# Designing a nanobody against S-adenosylmethionine decarboxylase

The target is S-adenosylmethionine decarboxylase from the Parcubacteria group.

Target sequence: MSHPLSFQDQWGKSAAIDLHDCEHDRVNNKELLENFVKEVIEVVNMQAHGPCHIDRFGAGNLEGYSAIQFIETSSITVHLDEVANRAYIDIFSCKDFDANVALEFCQKYFGAKTTKMTVLDR

Starting nanobody, numbered sequentially rather than by an antibody scheme: EVQLVESGGGLVQPGGSLTLSCAASGSSISKAFMAWYRQAPGKKRELVAGITSSGFALYMDSVKGRFTISRDNAKNSVYLQMNSLRAEDTAVYYCAALDNRRRPTTYWGQGTLVTVSS

Predicted complex (target, then binder):
Amino acid sequence: MSHPLSFQDQWGKSAAIDLHDCEHDRVNNKELLENFVKEVIEVVNMQAHGPCHIDRFGAGNLEGYSAIQFIETSSITVHLDEVANRAYIDIFSCKDFDANVALEFCQKYFGAKTTKMTVLDR
Amino acid sequence: EVQLVESGGGLVQPGGSLTLSCAASGSSISKAFMAWYRQAPGKKRELVAGITSSGFALYMDSVKGRFTISRDNAKNSVYLQMNSLRAEDTAVYYCAALDNRRRPTTYWGQGTLVTVSS
Repeated sequence: MSHPLSFQDQWGKSAAIDLHDCEHDRVNNKELLENFVKEVIEVVNMQAHGPCHIDRFGAGNLEGYSAIQFIETSSITVHLDEVANRAYIDIFSCKDFDANVALEFCQKYFGAKTTKMTVLDR
Repeated sequence: EVQLVESGGGLVQPGGSLTLSCAASGSSISKAFMAWYRQAPGKKRELVAGITSSGFALYMDSVKGRFTISRDNAKNSVYLQMNSLRAEDTAVYYCAALDNRRRPTTYWGQGTLVTVSS
């Protein structure tokens, strides 16, 4: 360990998942987004802390549904871009999880043709 | 608390088929993510297939199109249909239940051996 202020012990993990070319009818629906949050928590083996907050906001082409869910080990956030048929999911947890399984679930759930994922040690 | 018991493993020739079963007891699996993992000698345990509480199925790339995971919540059971088996599918297969309703916990079965060999 190379210097005295280094935080080299991993506190947690973040997976930033970008989905492109999603099925339109799956990224414009509040109920489907609410269900996504419930199921992704199952996939990553986490526990919800309190209610899922879902709202629709934004202007013009940026208007869409977003969700934030506290979990016992941090948070999951989702932003849906229904004009561009994209979805952006952040899974942030101090408990480990299988990011590749989460990515496959997210891709199948929203019907994305292509994906990008960045995993960060936190 | 859930107990998982796998069955259906055995010796099969390449190109053959097997159905693995996982019977759960102690608690209902209806709200759990259920999965099959496998571990070949000298390798890490890897996810093969998973299925959500609502029936949404996920597969590792090497088994897509050949394996099918399913669940029957009324029988408290999960299945893995394995078709077009290959030598590289030889492994001990484990059923797992991921229960996240209170404290996230993974429950494992004892494993069932699948050997694909001529």

All structures and binding effects here are computed, not measured.

## 1. N100Y

Q: The starting nanobody is the current lead. Its CDR3 residue N100 hydrogen-bonds to the backbone of target I41 and M46, and rests against both and N45. Would N100Y be preferred for engaging the target?

A: No, the current lead is predicted to bind better. The variant has no reliable pose, perhaps because tyrosine cannot reproduce the small amide's hydrogen bonds.

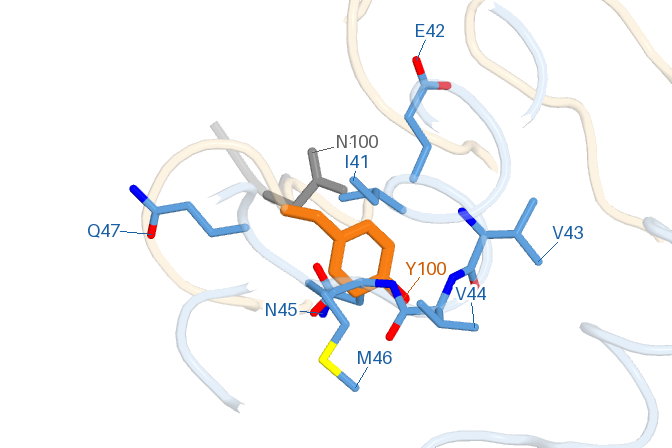
N100Y laid onto the earlier pose, with the old side chain gray, the new one orange, and target residues, including I41, N45 and M46, blue. These views use one predicted model apiece and draw its polar contacts as dashes; the discussion ignores those that don't recur across predictions.

## 2. R103Q

Q: In CDR3, the backbone of R103 hydrogen-bonds to target Q47. After R103Q, does the binder attach better?

A: No, it is predicted to attach about as before, so the swap is dropped. Q103 makes no consistent contact, while binder L58 and P104 lose touch with target K108 and M46, respectively. These contacts seem dispensable.

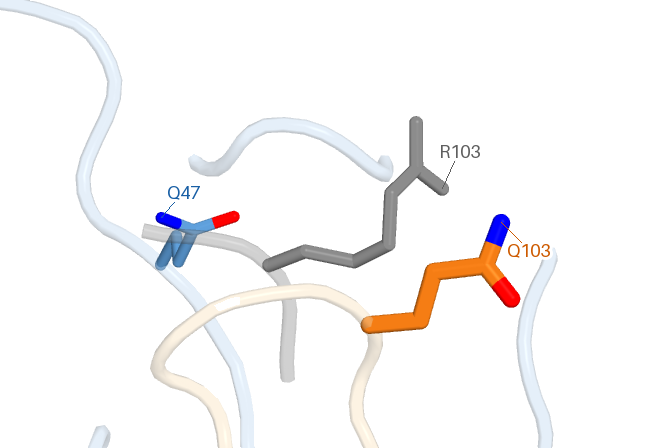
R103Q beside target Q47.

## 3. F33W

Q: F33 in CDR1 lies against E42 and V43 on a target helix. Does F33W leave binding intact?

A: No, it impairs predicted binding. The design cannot be placed with confidence; the larger ring may not fit against the helix.

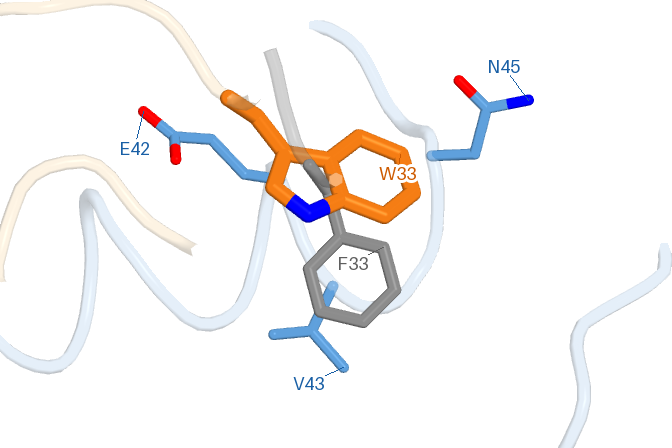
F33W with target E42, V43 and N45.

## 4. D99N

Q: D99 in CDR3 only grazes target N45. Is D99N likely to hurt the interaction?

A: Yes, it is expected to hurt. The pose becomes uncertain, which so faint a contact does not explain. The carboxylate might help shape CDR3.

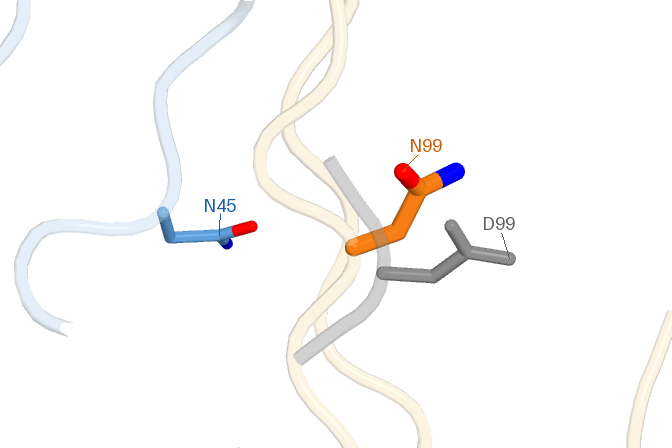
D99N laid onto the earlier pose, near target N45.

## 5. R102G

Q: R102 in CDR3 hydrogen-bonds through its backbone to target Q47. Any binding benefit from R102G?

A: None, it is a predicted liability. No dependable pose emerges, suggesting that the side chain matters even though the backbone makes the bond.

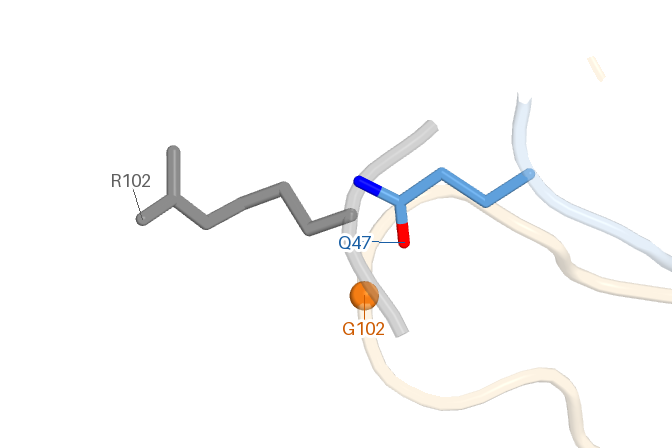
R102G beside target Q47.

## 6. R102M

Q: R102M puts a long, uncharged side chain on that same partner of target Q47. Would this design be preferred over the current lead?

A: No, the lead binds better in the model. The placement is again uncertain, so length alone apparently cannot replace arginine.

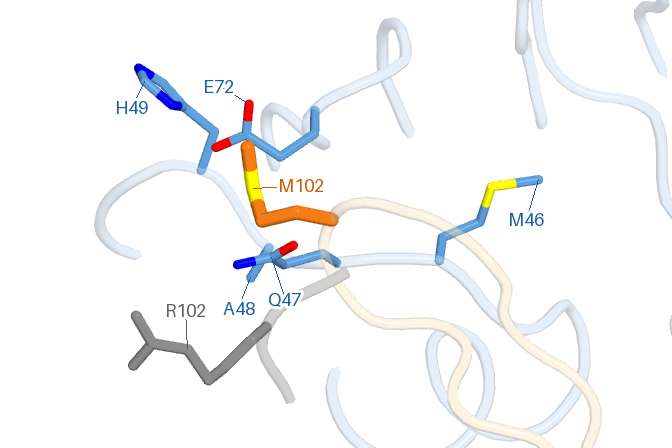
R102M laid onto the earlier pose, with target M46, Q47, A48, H49 and E72.

## 7. F33L

Q: F33L trades the binder's ring against target E42 and V43 for a smaller, branched side chain. Does the binder attach better?

A: No, it is predicted to attach less well, and its pose is unresolved. With tryptophan also losing, shape probably matters here beyond hydrophobicity.

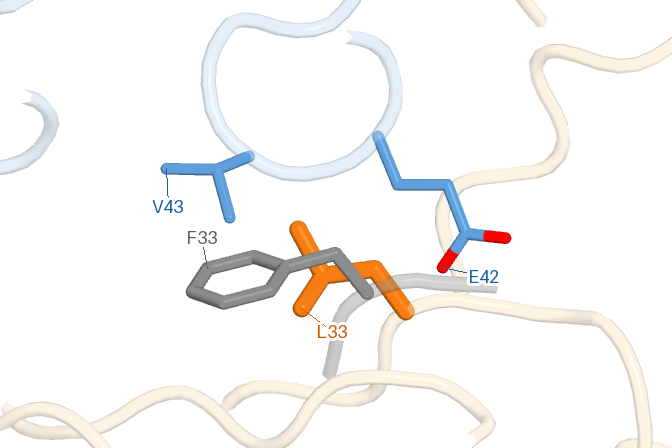
F33L with target E42 and V43.

## 8. K31G

Q: K31 in CDR1 just brushes target E42. Does K31G leave binding intact?

A: Yes, and predicted binding improves, making this design the current lead. G31 still skims E42, while binder L58 loses contact with target K108 and binder R101 loses its backbone hydrogen bond to target Q47. These changes do not explain the gain.

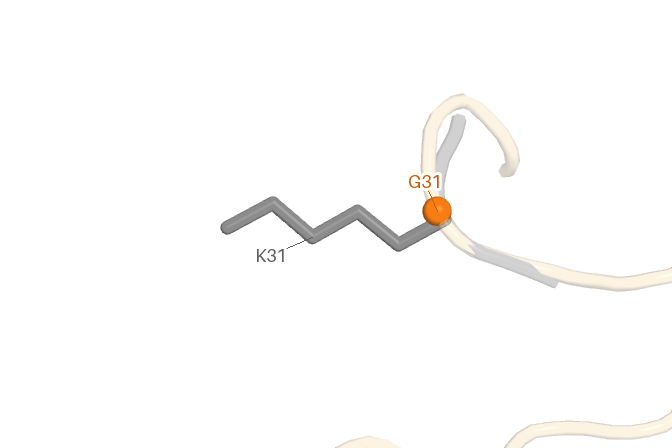
K31G, with no target residue close enough to draw.

## 9. F33Y

Q: With G31 carried forward, F33Y adds a hydroxyl to the ring resting on target E42 and V43. Is that likely to hurt?

A: Yes, the predicted damage is large, and no trustworthy pose remains. The hydroxyl may crowd a site that suits phenylalanine closely, or be buried without a partner.

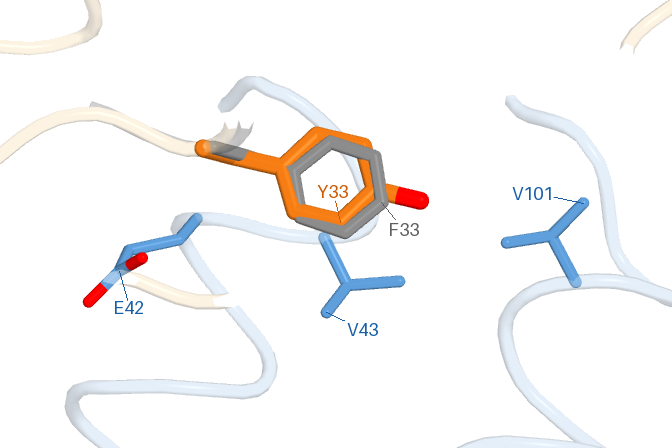
F33Y laid onto the earlier pose, with target E42, V43 and V101.

## 10. R102L

Q: Binder R102 still makes its backbone hydrogen bond to target Q47. Any benefit from R102L?

A: None, computed binding weakens. L102 keeps the bond, so that alone is not enough. Glycine, methionine and leucine all lack arginine's charged, polar tip, which may support the loop or provide longer-range attraction.

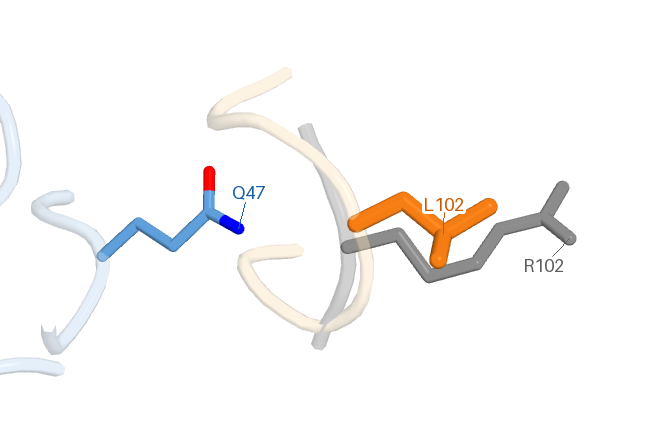
R102L beside target Q47.

## 11. R103S

Q: In the current lead, R103 hardly reaches target Q47. Would R103S be preferred?

A: No, neither design is predicted to bind better, and the lead stays. S103 is equally marginal. Like glutamine, serine suggests that this side chain contributes little.

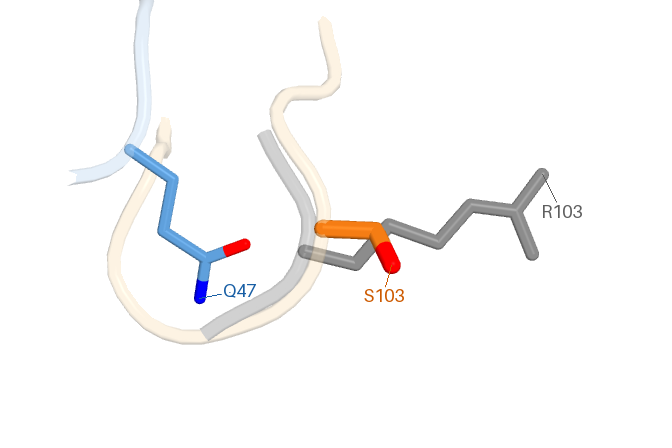
R103S beside target Q47.

## 12. G31Y

Q: Binder G31 has only a glancing contact with target E42. After G31Y, does the binder attach better?

A: No, modelled attachment is about as before, so glycine stays. Y31 also just brushes E42. Since such different residues perform alike, the earlier gain may come from removing lysine.

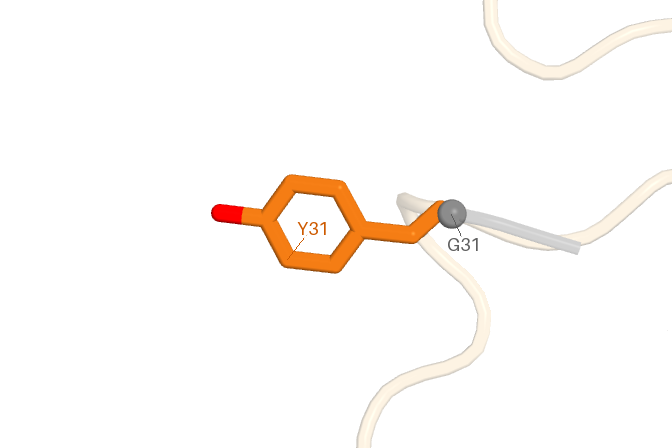
G31Y, with no target residue near enough to show.

## 13. N100S

Q: Binder N100 hydrogen-bonds to the backbone of target I41 and M46 and nestles against M46. Does N100S leave binding intact?

A: No, it severely impairs predicted binding. The model cannot settle on a pose. Serine is polar, but probably too short to stand in for the amide.

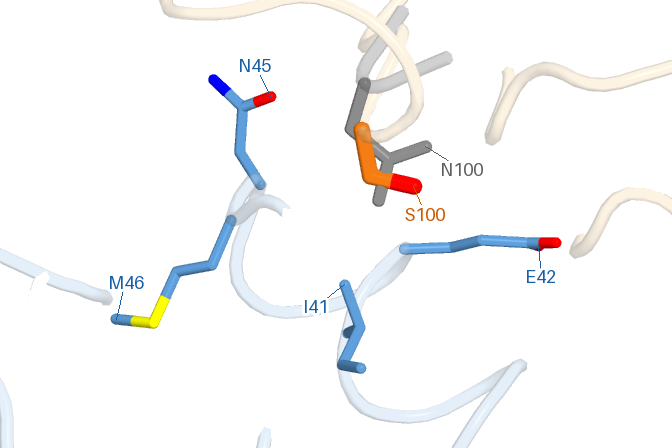
N100S with target I41, E42, N45 and M46.

## 14. D99L

Q: D99L makes the binder residue skimming target N45 hydrophobic. Is it likely to hurt?

A: Yes, it is predicted to hurt badly, leaving the pose in doubt. Both asparagine and leucine remove the charge, which fits a structural role for aspartate, although the contacts cannot establish one.

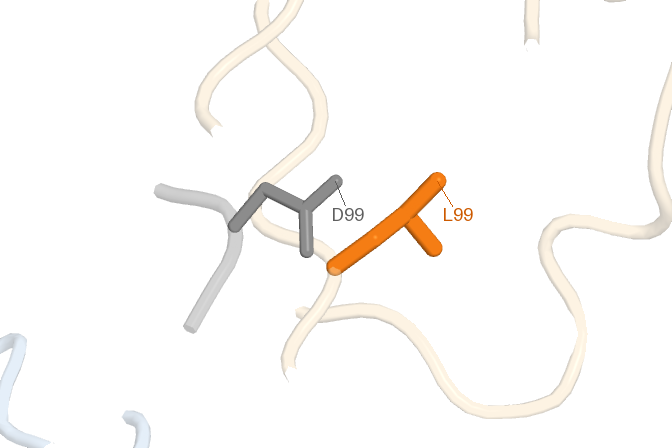
D99L, with no target residue close enough to draw.

## 15. N100R

Q: N100R replaces the amide bonded to the backbone of target I41 and M46 with a long, positive side chain. Any benefit?

A: None, it is a major predicted liability, with no reliable placement. Tyrosine, serine and arginine can all form hydrogen bonds, so asparagine's particular reach and geometry probably matter.

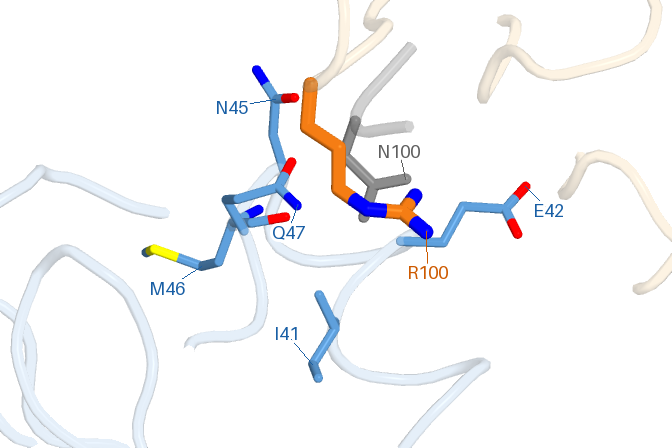
N100R with target I41, E42, N45, M46 and Q47.

## 16. L58F

Q: L58 in CDR2 sits against E104 and F105 on a target helix. Would L58F be preferred over the current lead?

A: Yes, it is predicted to bind far better and becomes the current lead. F58 keeps both contacts and adds target V43, V101 and K108. Binder T52 now packs against target E39, while binder A57 loses a backbone hydrogen bond to target K108. The broad ring likely covers this partly hydrophobic helical surface more fully than leucine.

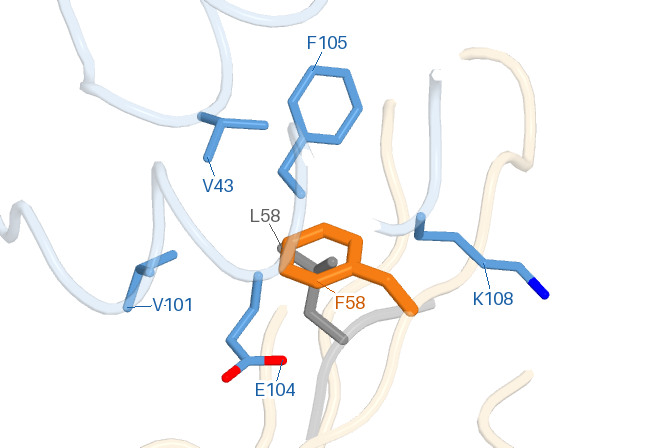
L58F with target V43, V101, E104, F105 and K108.

## 17. F56V

Q: Nearby in CDR2, F56 leans on target F105, K108 and Y109. After F56V, does the binder attach better?

A: No, it is expected to attach less well. V56 touches only F105, probably because valine lacks the ring's reach along the helix.

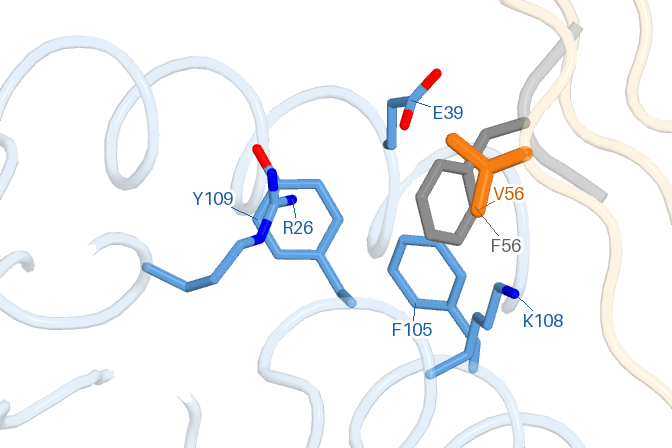
F56V with target R26, E39, F105, K108 and Y109.

## What this target wants

The best design carries K31G and L58F and is predicted to bind far better than the start, with a confidently modelled interface.

Final sequence: EVQLVESGGGLVQPGGSLTLSCAASGSSISGAFMAWYRQAPGKKRELVAGITSSGFAFYMDSVKGRFTISRDNAKNSVYLQMNSLRAEDTAVYYCAALDNRRRPTTYWGQGTLVTVSS

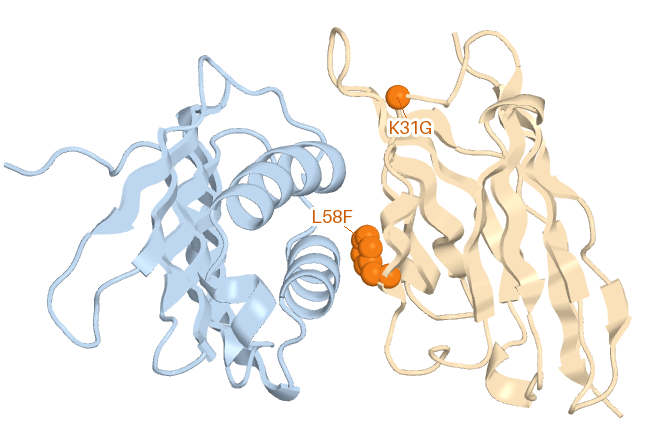
The final complex, with the target pale blue, the binder pale orange, and side chains that differ from the start as orange spheres.

Against the target's helices, the predictions favor phenylalanine at binder positions 33, 56 and 58. F33 covers target E42 and V43, while F56 and F58 share the surface around target F105. Smaller aliphatic residues fare worse at all three, as do tryptophan and tyrosine at 33.

Along the target loop from N45 to Q47, they favor keeping binder D99, N100 and R102: an acid, a short amide and a long base. In the final design, N100 hydrogen-bonds to the backbone of target M46, and the backbones of N100 and R102 bond to target Q47. D99 shows that scant contact does not make a residue safe to swap. By contrast, binder position 103 tolerates glutamine or serine, and position 31 does better with glycine or tyrosine than with lysine.

Other modelled contacts remain untested. Binder T52 and S54 hydrogen-bond to target E39, S53 to target E42, and T106 to target N45, while binder L47, L98 and P104 add packing. Overall, the predictions favor broad, well-fitted rings on the helices and an undisturbed polar CDR3 core against the loop.